The target is ribonuclease H from Ermolyevavirinae, with this sequence: MLKIYTDGACRGNPGVGAWAFAVFDGWAKKGTKSAAMPHTTNNEAELTAIVKALEWAIRANLSQVEILTDSNYACQGYKTWMHGWVKKGWVTAGGTPVKNLELWKTLYNISQKINVTMTKVKGHSGDEGNELADTLCNCAIDEYELQTVVMK

The starting design is a 64-residue minibinder: NKSKETFTLFLEDKQKFKRAIELFFKIQIQFKHKPTEETEKILDKIRKTLQRYAKVILSLLEDQ

Predicted structure:
Amino acid sequence: MLKIYTDGACRGNPGVGAWAFAVFDGWAKKGTKSAAMPHTTNNEAELTAIVKALEWAIRANLSQVEILTDSNYACQGYKTWMHGWVKKGWVTAGGTPVKNLELWKTLYNISQKINVTMTKVKGHSGDEGNELADTLCNCAIDEYELQTVVMK
Amino acid sequence: NKSKETFTLFLEDKQKFKRAIELFFKIQIQFKHKPTEETEKILDKIRKTLQRYAKVILSLLEDQ
């Protein structure tokens, strides 16, 4: 079973951010993907990274995948909150729309097609895959901001 | 196909590195005649980004 480490980052909330993922087969790094997000939030970037990783997993024709994230928001949403949201038609207990609704709907639909294991990892723990995804986010943001300086 | 899709990811890592090289030279040319502490910080940031992308590519090649 492949492991995909995901990370989302944002400078400000909202602000410039990025998503990244890194694909591992055992100890072997198989590839990475990342992109800047000109205007996002921390939670939106984290969910986007997971959705992008799962879209890749579908294109790669995987039947199962493990997603490793340091996002408590994503883990709690996937493991617990999402079940209630689907049951109640995607509204909060107070009747307002769920935040990041379209990302959550997309994640739910993909989870019906591929067996996803969502694993919480501790950020800043020296985990190679989590550190790689974090580094890629920072690189994407730095590159984006440097692009705007040059274009000045 | 898993093998095809992992190769596609490697090509994207290569493109990130190439893009960062182009950005480095654009910044270097633009600020070549204006050496200040701020312009050196900008050049240092892109240099570090290049180093990180290169490290990723080398790591992927080692694991193939």

The binder lays two helices across the target. One side of the site includes the target's strand residues F21 and K30 to K33, with W56 on a nearby helix. The other is a helical stretch of the target that includes C139, D142, E143, L146 and V150. All the structures and effects we discuss are computed, by predicting each complex and assessing its interface, and none is measured.

We begin with K2->L, at the start of the binder's first helix, where the lysine rests against the target's L2 and L62. This variant is predicted to bind better and becomes the running best. The leucine keeps the contact with target L2 and trades L62 for W56. These nonpolar neighbors probably suit an uncharged, greasy side chain.

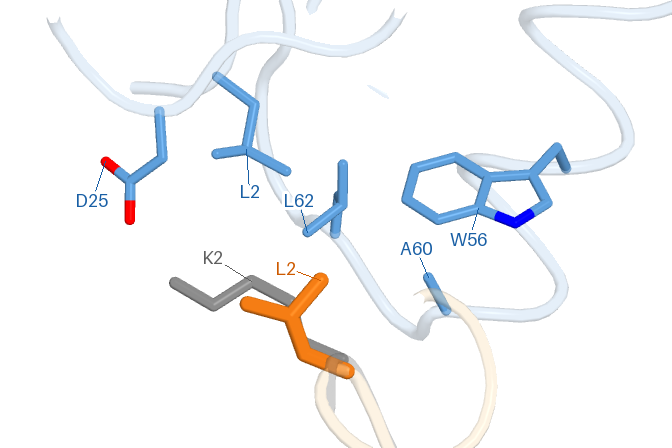
K2->L near target L2, W56 and L62, with the old side chain gray, the new one orange and the target's residues blue. Throughout, dashed lines are the polar contacts of just the one model drawn; the text goes by what most predictions agree on, which may be fewer bonds.

Further along that helix, E12->I replaces a glutamate that forms a salt bridge with target K33. The modelled interface deteriorates, so E12 stays. Isoleucine still touches K33 but cannot pair with its charge, and its branching near the backbone is less suited to a helix. Either could contribute.

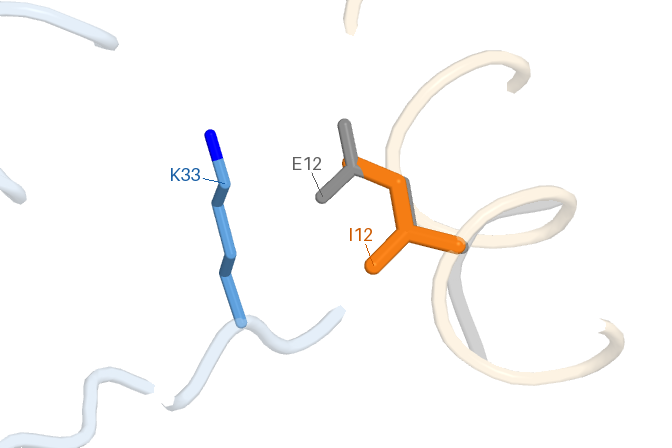
E12->I beside target K33.

Now take L23->G with D63->E. The binder's L23 lies against target L146, Q147 and V150, while D63, ending the second helix, touches target A28 and holds K29 through a salt bridge and a backbone hydrogen bond. The pair is predicted to bind far worse. E63 keeps the salt bridge and reaches target W27 but loses the hydrogen bond, and G23 has no lasting contact. Removing the leucine is the likelier cause, though this variant cannot separate the two.

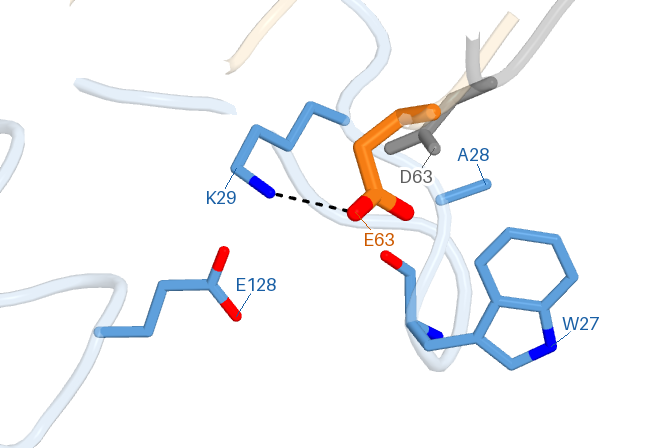
D63->E with target W27, A28 and K29.

The next variant combines L9->G and I29->E. The binder's L9 nestles among target F21, G31, K33 and W56, whereas I29 has no consistent partner on the target. The calculation strongly disfavors the combination. G9 only grazes target T32, and E29 stays out of the interface. An emptied hydrophobic pocket is a plausible explanation.

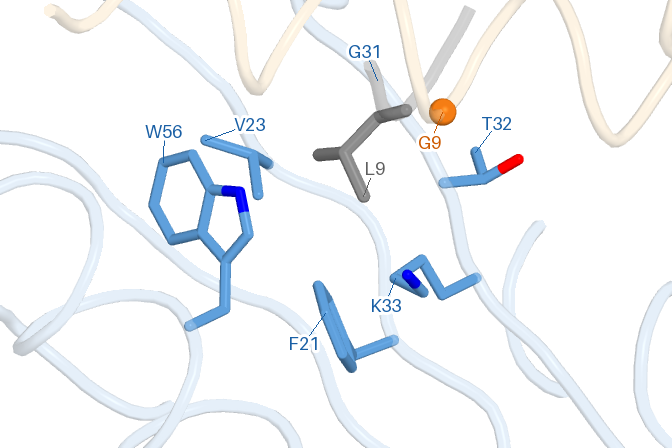
L9->G among target F21, G31, T32, K33 and W56.

In the second helix, T49->S takes a methyl group from a threonine that touches target C139. This is expected to hurt, and we keep the threonine. Serine still reaches C139, but the binder's L23 and I27 lose target L146, and its F31 loses V149. The methyl may help seat the binder against this target helix.

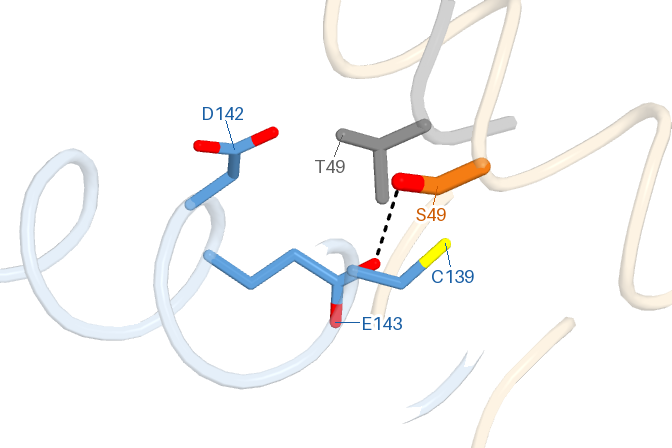
T49->S near target C139, D142 and E143.

With L23->V, we shorten the side chain that spans target L146, Q147 and V150. Predicted binding falls sharply. Valine only brushes V150, so being hydrophobic is apparently not enough. Taken with the glycine variant, this suggests that the position needs leucine's reach.

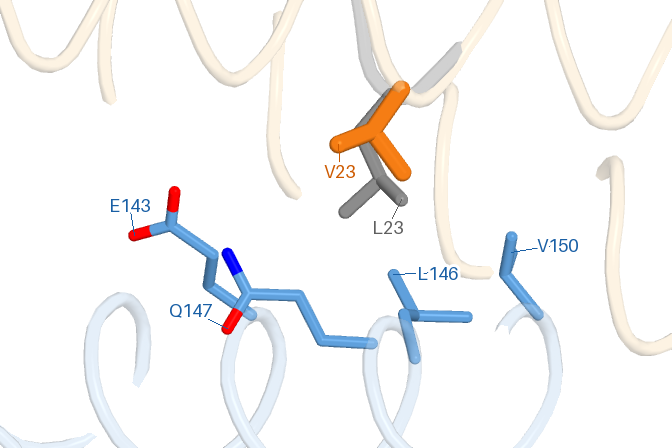
L23->V facing target L146, Q147 and V150.

L9->V makes the same substitution amid target F21, G31, K33 and W56. The modelled interface deteriorates badly. Valine touches G31, T32 and W56 but misses F21 and K33, and the binder also loses contacts with target L146 and C139. The shorter side chain probably fills the pocket poorly and lets the binder shift.

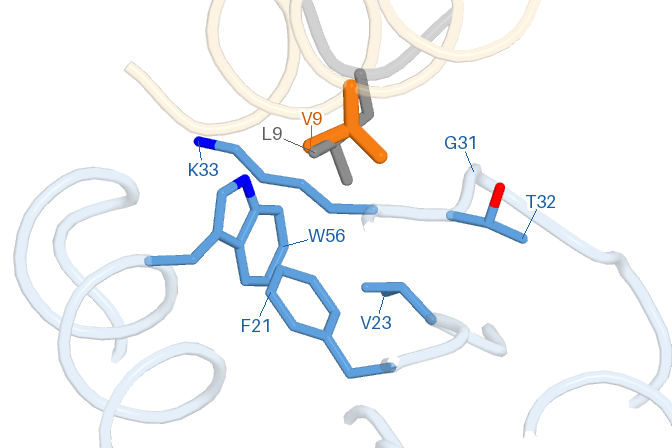
L9->V with target F21, G31, T32, K33 and W56.

Back in the second helix, I42->S puts a small polar residue in place of an isoleucine that leans on target L146. The calculation favors it, and it joins L2 in the running best. Yet serine hardly reaches L146, the binder's F31 loses target V149, and its S59 and D63 give up a hydrogen bond and a salt bridge to target K29. The contacts do not explain this gain.

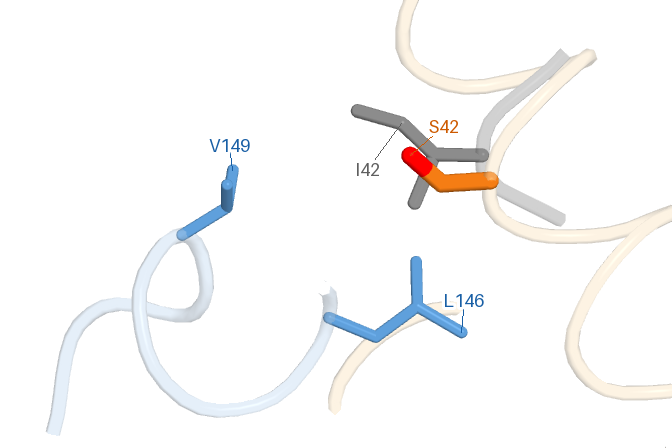
I42->S near target L146 and V149.

On the same helix we try I46->L with V56->T. The binder's I46 sits against target L146, and V56 skims target T32, L132 and L136. This variant is predicted to bind worse and is set aside. L46 retains the L146 contact, while T56 settles against T32. A hydroxyl near two leucines may be unwelcome, or the reshaped side chain at 46 may fit less well.

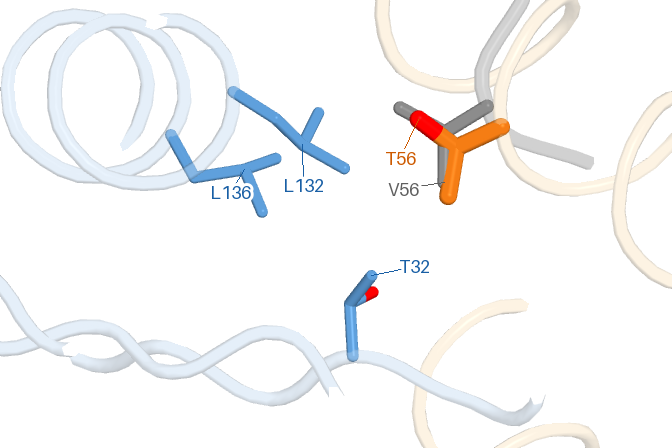
V56->T near target T32, L132 and L136.

Next, E12->A removes the glutamate paired with target K33, and R52->H replaces an arginine lying along target T135 and C139. Predicted binding is essentially unchanged, as is the running best. Histidine keeps both of the arginine's contacts, and alanine makes no stable contact. Unless the mutations offset each other, the K33 salt bridge is dispensable, and isoleucine's earlier penalty may owe more to its shape.

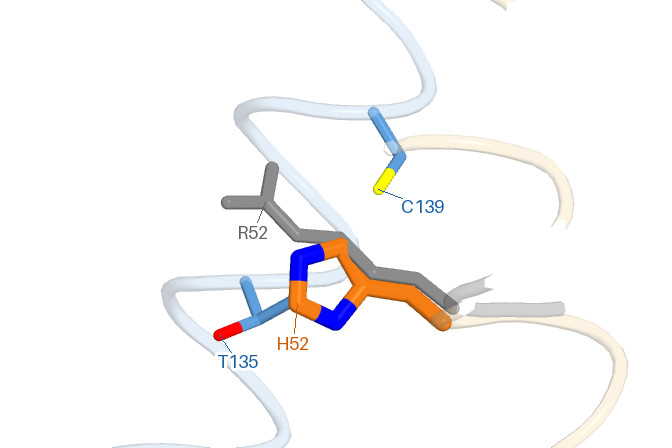
R52->H against target T135 and C139.

Consider L9->Q together with K16->L. The binder's L9 occupies the pocket by target F21 and W56, and K16 makes a hydrogen bond to target S34. Together they are expected to hurt a great deal. Q9 forms hydrogen bonds to target W56 and the T32 backbone but loses F21 and K33, while L16 only skirts S34 and E143. The new polar bonds probably cannot replace leucine's packing, though the lost lysine may matter too.

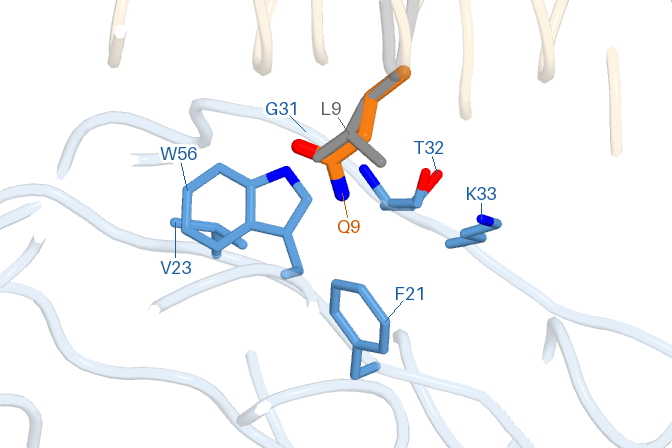
L9->Q among target F21, G31, T32, K33 and W56.

We then pair T6->Y with K45->D. The binder's T6 touches target W56, and K45 lies on target D142 and L146, close to the like charge of R11. The calculation shows no real preference, and neither mutation is kept. Tyrosine adds target K30, while aspartate keeps L146 and leaves D142. The charge reversal swaps a possible repulsion from R11 for one from D142, and opposing effects could be cancelling.

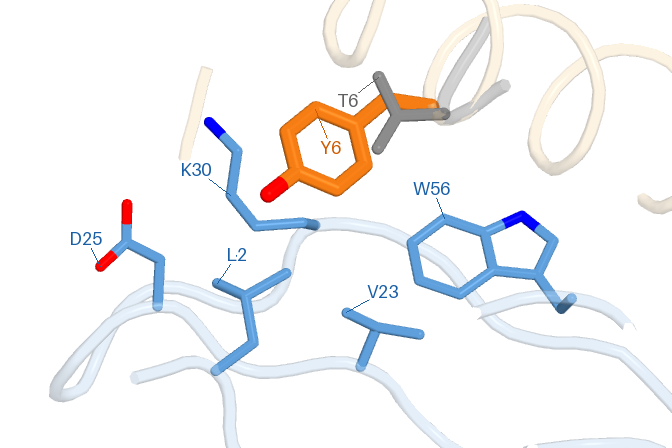
T6->Y near target K30 and W56.

Another pairing is T6->F with Y53->R. Again T6 starts against target W56, while Y53 touches target C139 and donates a hydrogen bond to E143. The modelled interface improves, and both mutations enter the running best. F6 spreads across target L2, K30 and W56, although the binder's L2 loses W56. R53 keeps C139 and forms a salt bridge with E143. Broader nonpolar packing and a complementary charge are both plausible benefits, and we cannot credit either alone.

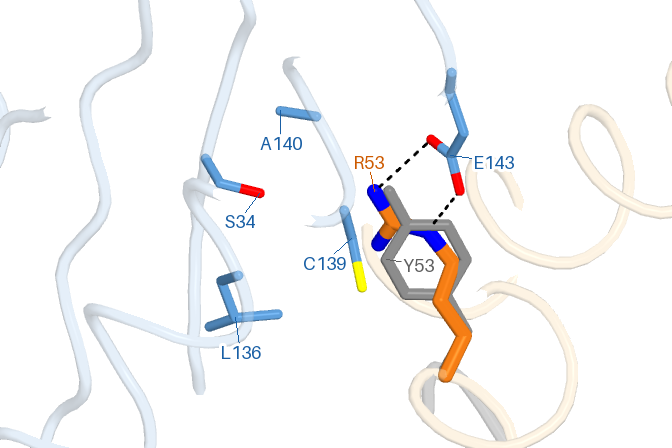
Y53->R with target C139 and E143.

D63->N removes the charge from an aspartate that touches target A28 and, in the current running best, has both a salt bridge and a backbone hydrogen bond to K29. Predicted binding holds about level, so D63 remains. Asparagine preserves the packing and the hydrogen bond, and the residue's backbone adds a bond to target K30. The charge itself seems to matter little.

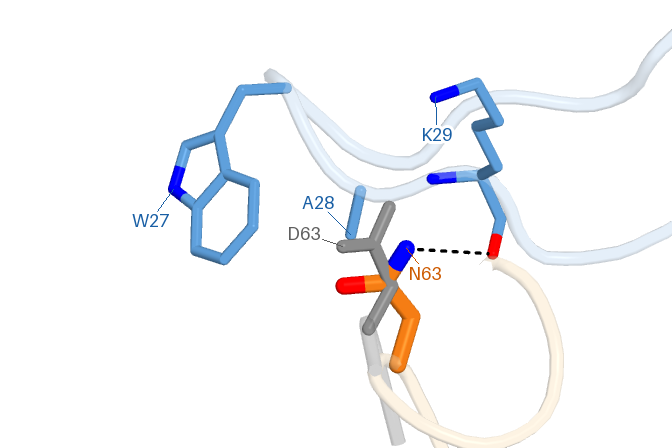
D63->N beside target A28 and K29.

In the first helix, Q30->K changes a glutamine that touches target V150 and hydrogen bonds to its backbone. The modelled interface is no better or worse, and the mutation is dropped. Lysine bonds instead to the backbones of target V149 and K152, apparently an even exchange at the end of the target's chain.

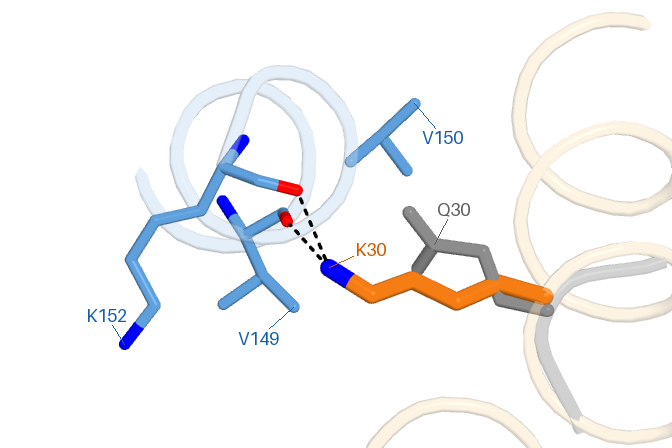
Q30->K near target V149, V150 and K152.

Q30->I replaces that same partner of target V150, this time alongside A20->L, where the binder's alanine scarcely reaches target E143. The pair is expected to make little difference and is not carried forward. I30 stays on V150 without the hydrogen bond. L20 now touches E143, but the binder's L23 no longer does, so contact may simply be redistributed.

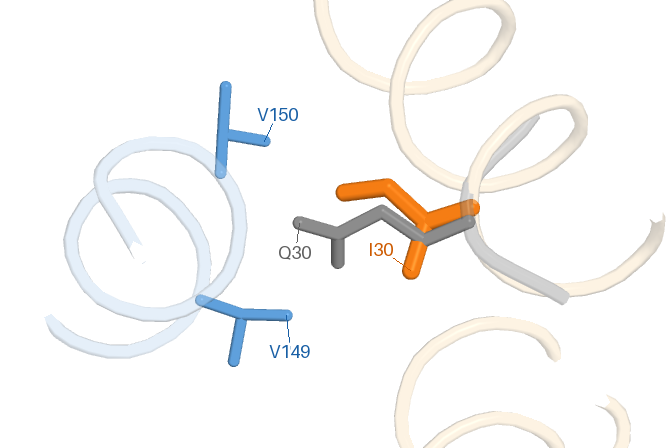
Q30->I beside target V149 and V150.

L9->R puts a long, charged side chain where leucine meets target F21, G31, K33 and W56. It is predicted to diminish binding greatly. Arginine loses all those contacts and merely grazes target K30. Burying a positive charge among aromatic rings and near lysines is probably too costly.

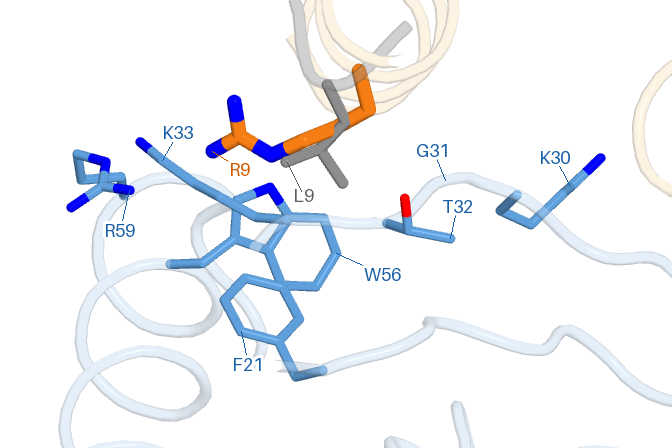
L9->R near target F21, K30, K33 and W56.

Now we combine L2->I and E12->P. The binder's L2 touches the target's own L2, and E12 pairs with target K33. The calculation disfavors this variant, leaving the running best in place. I2 makes only glancing contacts with target L2, W56, A60 and L62, and P12 has no regular partner. Proline probably strains the helix, though looser packing at position 2 could also contribute.

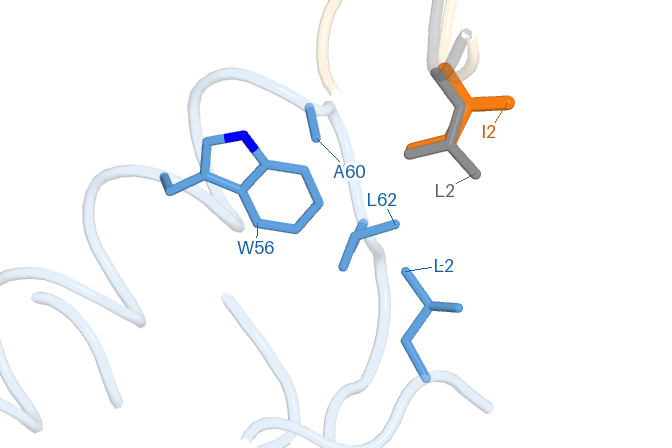
L2->I near target L2, W56, A60 and L62.

K45->I takes the charge from the lysine that lies on target D142 and L146, near R11. Predicted binding stays much the same, and we keep K45. Isoleucine holds both packing contacts and removes the like-charge pairing, while the binder's R52 loses its salt bridge to D142. As the aspartate variant also suggested, this position seems fairly indifferent to charge.

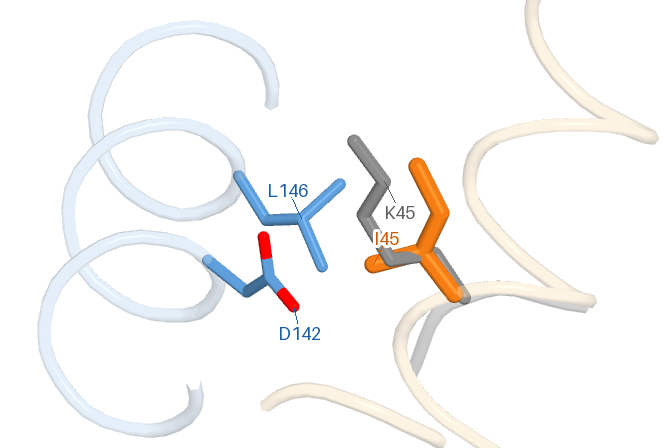
K45->I against target D142 and L146.

The overall best design carries K2->L, T6->F, I42->S and Y53->R. It is predicted to bind far better than the start, with a confidently modelled interface, and its sequence is: NLSKEFFTLFLEDKQKFKRAIELFFKIQIQFKHKPTEETEKSLDKIRKTLQRRAKVILSLLEDQ

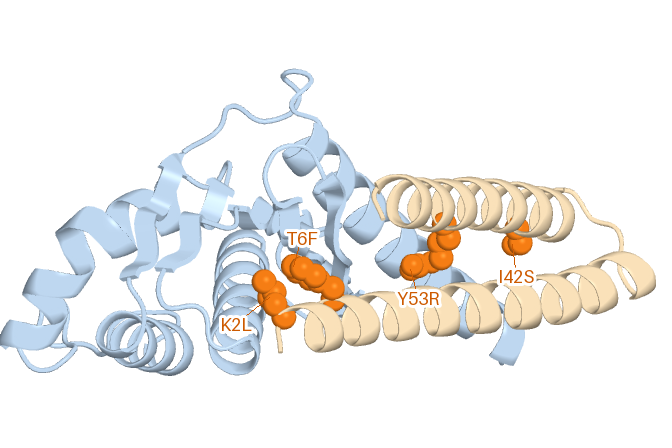
The final complex, with the target pale blue, the binder pale orange and the side chains that differ from the start as orange spheres.

So what does this target want from a binder? Above all, the predictions favor leucine at binder position 9, in the pocket by target F21 and W56, and at 23, across target L146, Q147 and V150. Around the first anchor they favor leucine at 2 and, as a pair, phenylalanine at 6 with arginine at 53, which meets target E143 on the other side of the site. They prefer threonine to serine at 49, by target C139, and serine to isoleucine at 42, for reasons that remain unclear. Binder positions 30, 45 and 63 look tolerant of the side chains tried.

The predictions argue against shortening either anchor leucine, making position 9 polar or charged, placing isoleucine or probably proline at 12, and combining leucine at 46 with threonine at 56. Throughout, they favor filling the hydrophobic sites well more consistently than they favor any one hydrogen bond or salt bridge.